Substitutions in a nanobody designed against a bacterial DUF2442 protein

A tryptophan in a helical segment was the most distinctive residue of the site on the target, a bacterial DUF2442 domain-containing protein. Nothing was measured in the laboratory: all structures were predicted, and each effect was judged from the computed interface.

Target sequence: MPGTITLEAEVTNISKHCFWLLLGNEELAVSFNDFPWFKNATVEQLTDIQWPSADHLYWPKLDIDLSVQSIRNPAAFPLVSKT

Starting nanobody sequence: EVQLLESGGGEVQPGGSLRLSCAASGFTSSSARMHWYRQAPGKQREWVSTITRRGVTFYAESVKGRFTISRDNAKNTLYLQMSSLRAEDTAVYYCARDINEYTPELVWGQGTLVTVKP

Backbone model:
């Protein structure tokens, strides 16, 4: 078991549509439709996840930062289109 | 103000190559996660490729091995090198960047049309 003092995050399930995170007692689905860069990640890359602060997730082997809020509510972050 | 302007679209024959450019202003192109998307007529916009701030690249399965995302920091420009083009690659191609480093909210360019003649 990892013996760290940081928050612990775990990838618990992977399907063709999404993967699941356990963040403390909260389970969140990360849809490949919303976050397409994860779809072709290896299991090693995807499951190597850090949770350095309450709203910040980082995948060091993918160089991906995401907020936890953006995963909970991707539709709440409106797209800004145009030049 | 963040602005993205795509260029380099045109007509090509199947098997041909094109290089799309996306001139960025209002930010340094290496300071944000950047993307290419495309939208074929009558279809939803689909993800093509992503490059992270540190240069890690990702590709949709349909383009892997044929397309290469890159950027030129001196020109503040994102590129998509397309090769082995197929009729199914015909679409308007859009450059995009994340609004901030943590969320996948996007700022879009206006698009450039790529037509692969049958």
């Amino acid at each position: 078991m990892p013996g760290t003092i940081t928050l612990e995050a775990e990838v618990t399930n992977i399907s063709k549509h999404c993967f699941w995170l356990l963040l403390g007692n909260e389970e969140l689905a990360v849809s490949f439709n919303d976050f397409p860069w994860f779809k072709n990640a290896t299991v090693e890359q995807l499951t190597d996840i850090q949770w350095p602060s309450a709203d910040h997730l980082y995948w060091p082997k993918l160089d991906i930062d995401l907020s936890v809020q953006s995963i909970r509510n991707p539709a709440a972050f409106p797209l800004v289109s145009k030049t | 103000e963040v602005q993205l302007l795509e260029s380099g679209g045109g007509e090509v024959q199947p098997g041909g190559s094109l290089r799309l450019s996306c001139a960025a202003s209002g930010f340094t192109s290496s300071s944000a996660r950047m993307h290419w998307y495309r939208q074929a007529p009558g279809k939803q916009r689909e993800w093509v490729s992503t490059i992270t701030r540190r240069g890690v690249t990702f590709y949709a399965e349909s383009v892997k091995g044929r397309f290469t995302i890159s950027r030129d920091n001196a020109k503040n420009t994102l590129y998509l090198q397309m090769s082995s083009l197929r009729a199914e690659d015909t679409a308007v191609y859009y450059c995009a960047r994340d609004i901030n480093e943590y969320t996948p909210e996007l700022v879009w360019g206006q698009g450039t049309l790529v037509t692969v003649k049958p």

Numbering was sequential along each chain, without an antibody scheme. In the starting model, binder His35, Trp47, Phe58 and Pro104 surrounded that tryptophan, Trp37. The binder's CDR2 loop met target Asp63, and CDR3 made backbone hydrogen bonds with target Ser67 and Val80. Each variant was made from the template, the best binder so far, which was initially the starting nanobody.

1. The first variant had aspartate in place of Arg33, a CDR1 residue that hydrogen-bonded to the backbone of target Asp65. Predicted binding was reduced, and the binder could not be placed reliably. A negative charge probably suited the neighbourhood of target Asp63 and Asp65 poorly.

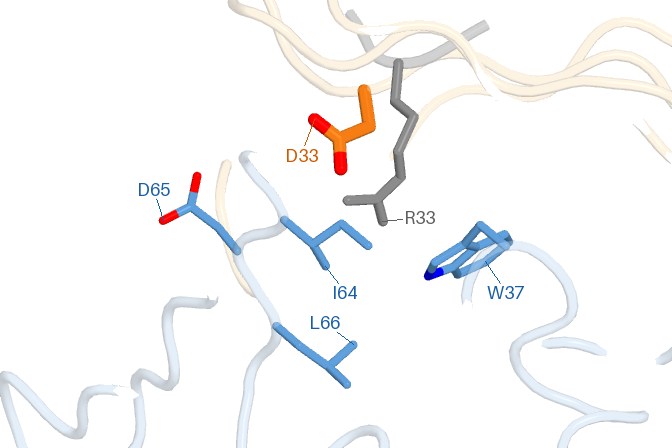
Aspartate (orange) in place of Arg33 (gray), with target Trp37, Ile64, Asp65 and Leu66 in blue. Throughout, dashed lines are the polar contacts of just the one model drawn; the text counts only contacts that most of the models share.

2. Phenylalanine was put in place of Tyr102 in CDR3, which lay against target His56 and Asp65 and shared a backbone hydrogen bond with Ser67. This left predicted binding unchanged. The new ring kept those contacts and added packing against target Leu66 and Ser67, so the hydroxyl appeared dispensable.

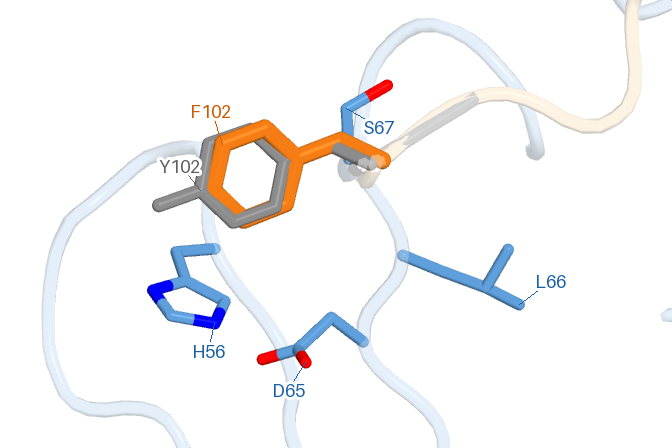
Phenylalanine in place of Tyr102, with target His56, Asp65, Leu66 and Ser67.

3. Glycine was tried in place of Arg33, the hydrogen-bond partner of the target's Asp65 backbone. The substitution reduced predicted binding. Glycine made no consistent contact, and binder Pro104 traded target Trp37 for Ser70. Losing a long, positive side chain beside an acidic strand was the likely cause.

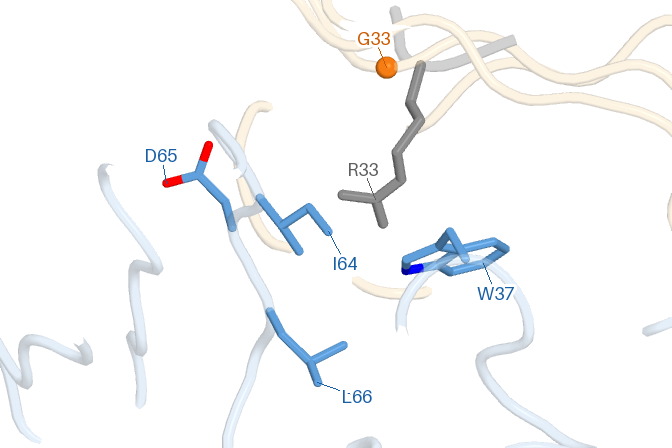
Glycine in place of Arg33, with target Trp37 and Asp65.

4. This variant carried aspartate in place of Glu105, which rested against target Phe77. Predicted binding was unchanged. The shorter acid still reached the ring, apparently offering it much the same surface.

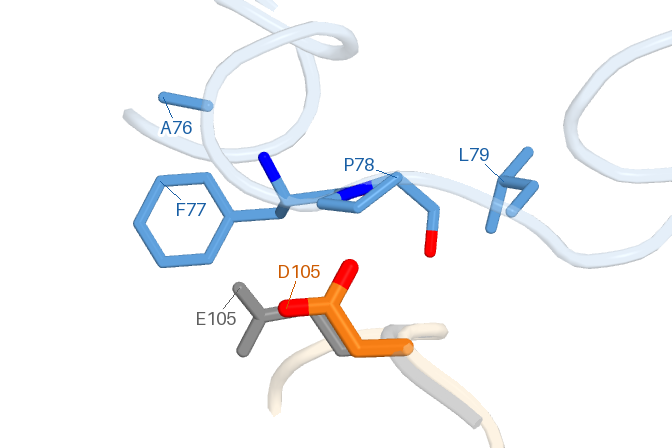
Aspartate in place of Glu105, with target Phe77 and Pro78.

5. Phenylalanine stood in place of His35, a CDR1 residue in contact with target Trp37. Predicted binding was greatly reduced, and no reliable complex emerged. The larger, nonpolar ring may not have fitted beside the tryptophan.

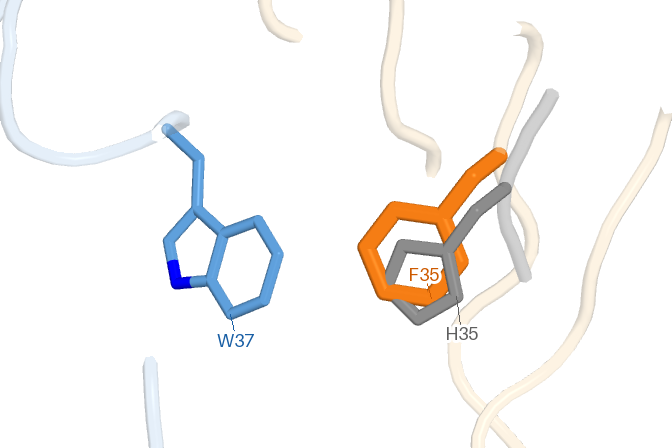
Phenylalanine in place of His35, with target Trp37.

6. Glycine went in place of Tyr102, whose ring met target His56 and Asp65. Predicted binding remained unchanged. That packing disappeared, as did the contact of binder Pro104 with target Trp37, but the backbone hydrogen bond to target Ser67 survived. The main chain seemed to matter more here than the ring.

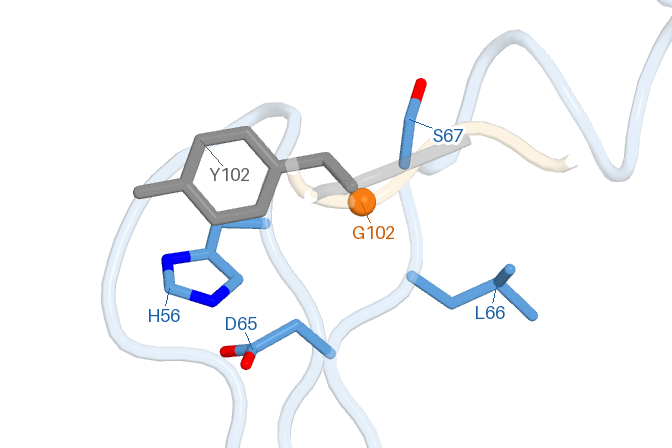
Glycine in place of Tyr102, with target His56, Asp65 and Ser67.

7. Isoleucine was introduced in place of Thr52 in CDR2, which both touched and hydrogen-bonded to target Asp63. A large reduction in predicted binding followed, and the binder's position became uncertain. The extra bulk probably crowded the aspartate.

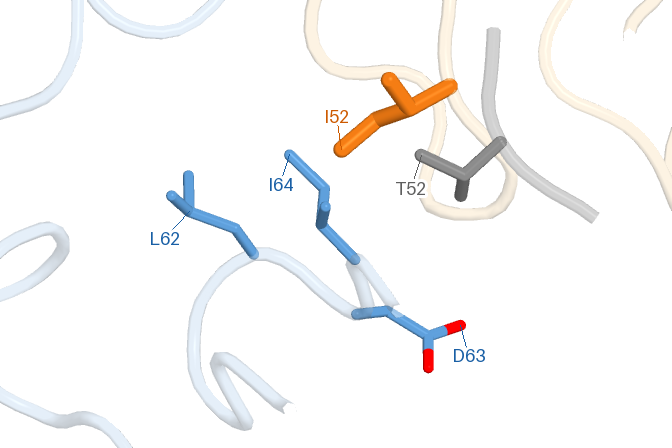
Isoleucine in place of Thr52, with target Leu62, Asp63 and Ile64.

8. The next variant had lysine in place of Thr52, again facing target Asp63. Predicted binding was sharply reduced, with no dependable arrangement of the two chains. Although its charge complemented the aspartate, lysine was presumably too long for the space.

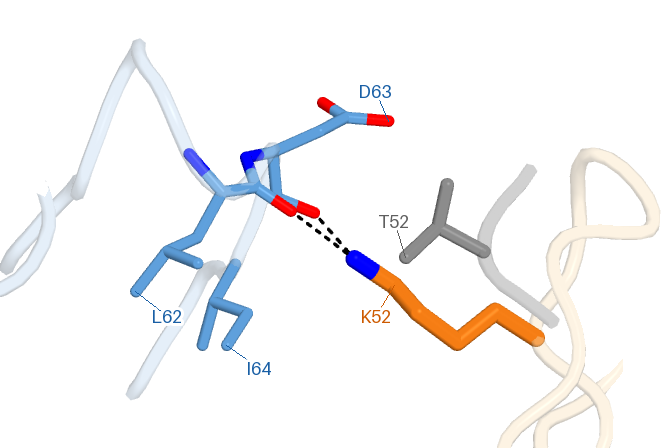
Lysine in place of Thr52, with target Leu62, Asp63 and Ile64.

9. Tryptophan was put in place of Tyr59, which made a backbone hydrogen bond to target Asn40. There was no appreciable change in predicted binding. The bond persisted, probably because it depended little on the side chain.

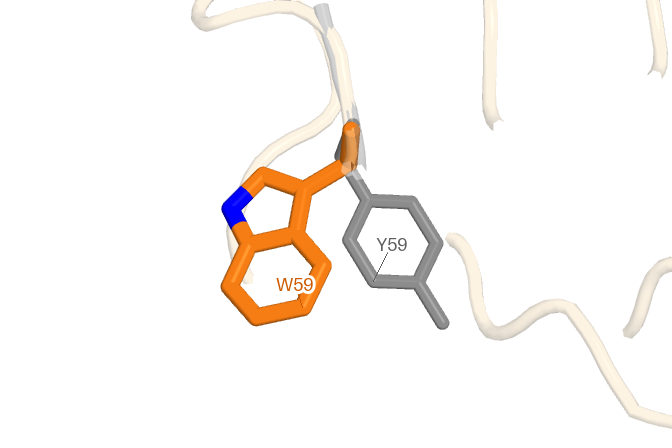
Tryptophan in place of Tyr59, with no target residue near enough to be drawn.

10. Glutamine was tried in place of Phe58, which sat on the hydrophobic patch of target Trp37, Leu62 and Ile64. Predicted binding was unchanged. Glutamine only grazed the target, but new packing elsewhere, including binder Arg33 on target Trp37 and binder Val56 on target Leu62, may have compensated.

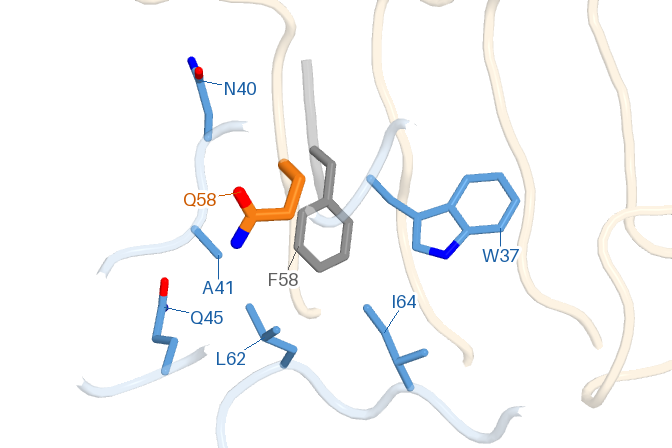
Glutamine in place of Phe58, with target Trp37, Asn40, Leu62 and Ile64.

11. This variant carried alanine in place of Thr52, the hydrogen-bond partner of target Asp63. It left predicted binding unchanged. Alanine lost the bond but still touched the aspartate, and binder Thr50 gained contact with target Trp37. Small size therefore seemed more important than the hydroxyl.

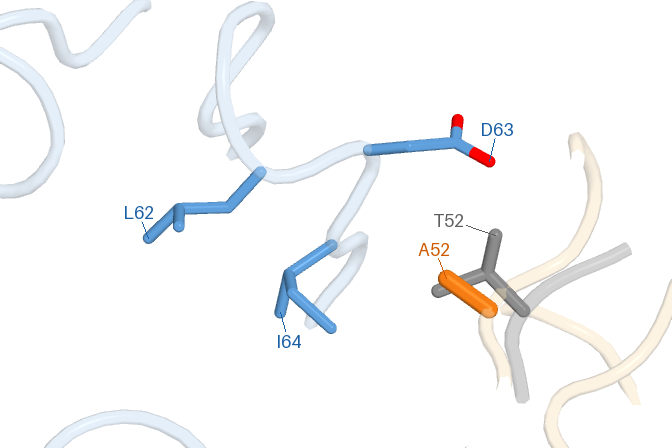
Alanine in place of Thr52, with target Leu62, Asp63 and Ile64.

12. Asparagine stood in place of Thr52, at the same contact with target Asp63. Predicted binding was reduced, and the complex could not be modelled with confidence. Asparagine can donate hydrogen bonds, but even its modestly longer reach may have exceeded the room available.

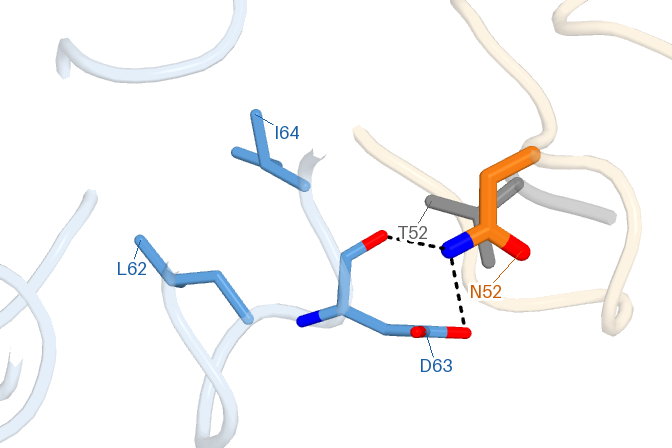
Asparagine in place of Thr52, with target Leu62, Asp63 and Ile64.

13. Aspartate went in place of Thr103, a CDR3 residue lying against target Ser70 and Phe77. Predicted binding improved, and this variant became the template. The aspartate kept the Phe77 contact and hydrogen-bonded to target Ser67, while binder Pro104 exchanged target Trp37 for Ser70. The carboxylate, a good hydrogen-bond acceptor, probably helped anchor the loop.

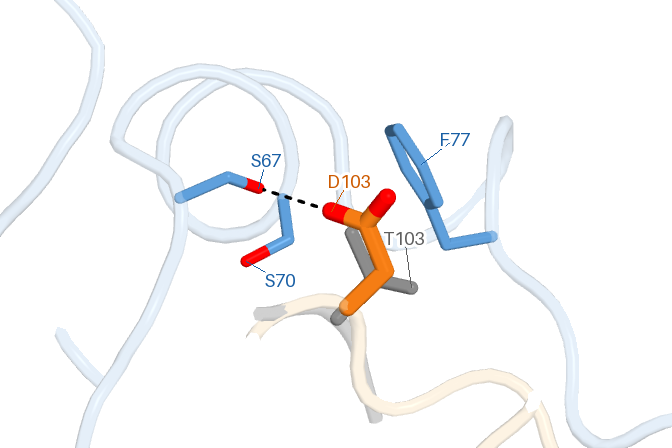
Aspartate in place of Thr103, with target Ser67, Ser70 and Phe77.

14. Histidine was introduced in place of Arg33, which bonded to the backbone of target Asp65. The result was reduced predicted binding. Histidine preserved that hydrogen bond, but binder Asp103 lost its bond to target Ser67. Arginine's reach or charge thus appeared to contribute beyond the single bond.

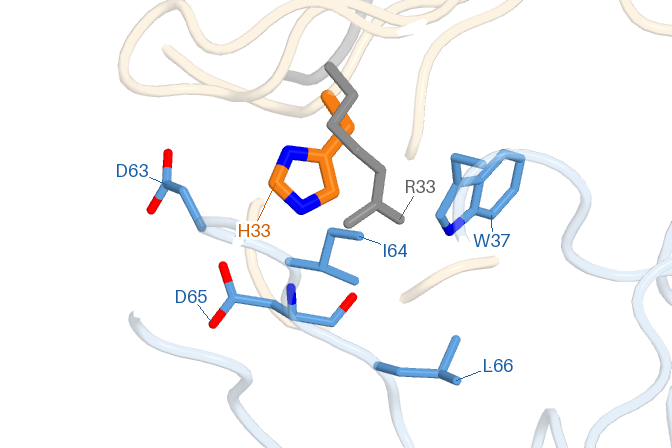
Histidine in place of Arg33, with target Trp37, Asp63 and Asp65.

15. Tryptophan was put in place of Glu105, which in this template only brushed target Phe77 and Pro78. The substitution improved predicted binding and was carried forward with Asp103. The indole packed against target Gln69 and Phe77. Its broad surface probably outweighed two losses: the salt bridge from binder Arg54 to target Asp63, and the contact of binder Leu106 with target Leu79.

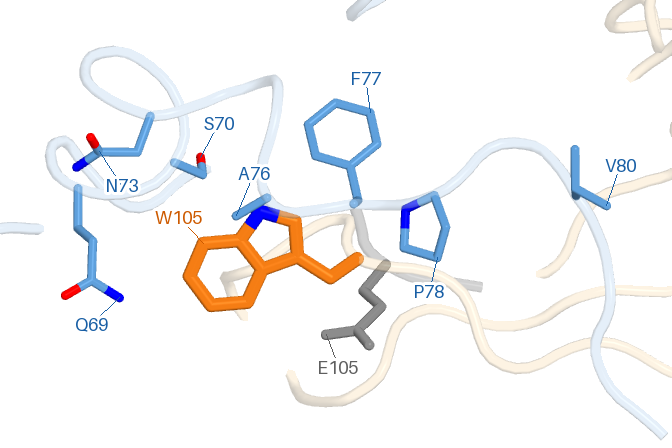
Tryptophan in place of Glu105, with target Gln69, Phe77 and Pro78.

16. Alanine was tried in place of Pro104, which touched target Phe35, Trp37, Leu66 and Ser70. Predicted binding was improved, and alanine joined the template. It packed only against target Phe35 but made a backbone hydrogen bond to Ser70. Binder Arg54 exchanged its backbone bond to target Asp63 for salt bridges with Asp63 and Asp65. Removing the proline ring freed a backbone amide and may have let the loop settle more favorably.

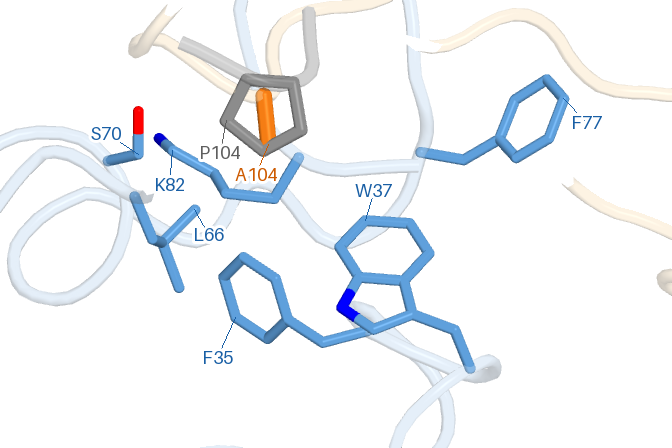
Alanine in place of Pro104, with target Phe35, Trp37, Leu66 and Ser70.

17. Methionine went in place of Asp103, which by now hydrogen-bonded to target Ser67 and Gln69 while lying near the negative charge of target Asp55. Predicted binding was reduced. Methionine rested against Gln69 without either bond, and binder Arg54 lost its salt bridge to target Asp65. The hydrogen bonds were apparently worth more than relief from charge repulsion.

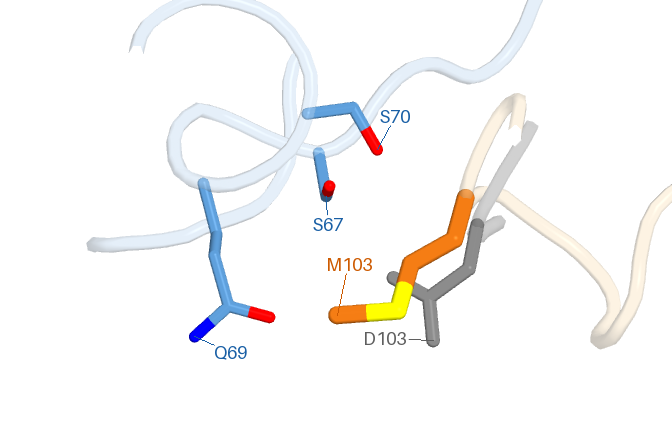
Methionine in place of Asp103, with target Ser67, Gln69 and Ser70.

18. This variant had lysine in place of Arg54, which formed salt bridges with target Asp63 and Asp65. The substitution reduced predicted binding. Lysine touched Asp63 and made a backbone hydrogen bond to it, but formed neither bridge. Its compact amine probably could not span both acids as arginine's broad guanidinium group had.

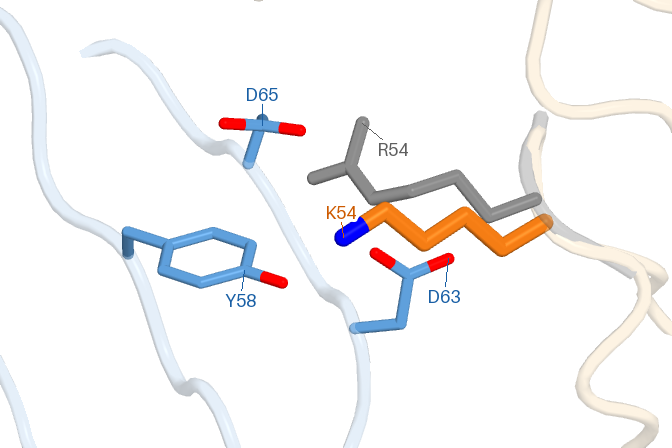
Lysine in place of Arg54, with target Tyr58, Asp63 and Asp65.

The best design was variant 16, which combined Asp103, Ala104 and Trp105. Its interface was modelled with confidence, and its predicted binding was greatly improved over the start.

Final nanobody sequence: EVQLLESGGGEVQPGGSLRLSCAASGFTSSSARMHWYRQAPGKQREWVSTITRRGVTFYAESVKGRFTISRDNAKNTLYLQMSSLRAEDTAVYYCARDINEYDAWLVWGQGTLVTVKP

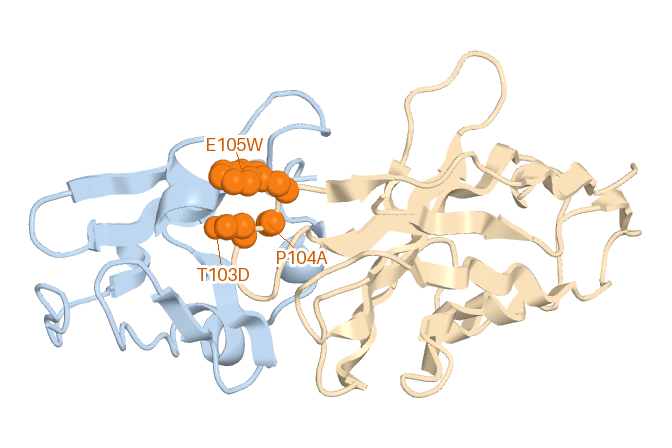
The final complex, with the target in pale blue, the binder in pale orange and the side chains that differ from the start as orange spheres.

The predictions favored a binder that enclosed target Trp37 and met the acidic strand with arginines. Binder Arg33, His35, Trp47, Thr50 and Phe58 formed the enclosure, although glutamine was tolerated at position 58. Along the strand, binder Arg33 held the backbone of target Asp65, binder Arg54 bridged target Asp63 and Asp65, and binder position 52 needed a small side chain, either threonine or alanine.

In CDR3, where all the gains arose, the predictions favored a hydrogen-bond acceptor at 103 for target Ser67 and Gln69, a small residue with a free backbone amide at 104 beside target Ser70, and a large aromatic at 105 against target Gln69. Binder positions 59 and 102, which bonded through the backbone, accepted the side chains tried. The changes to avoid, by these predictions, were replacing either arginine, enlarging residue 52, putting phenylalanine at 35 and exchanging the acceptor at 103 for a nonpolar side chain.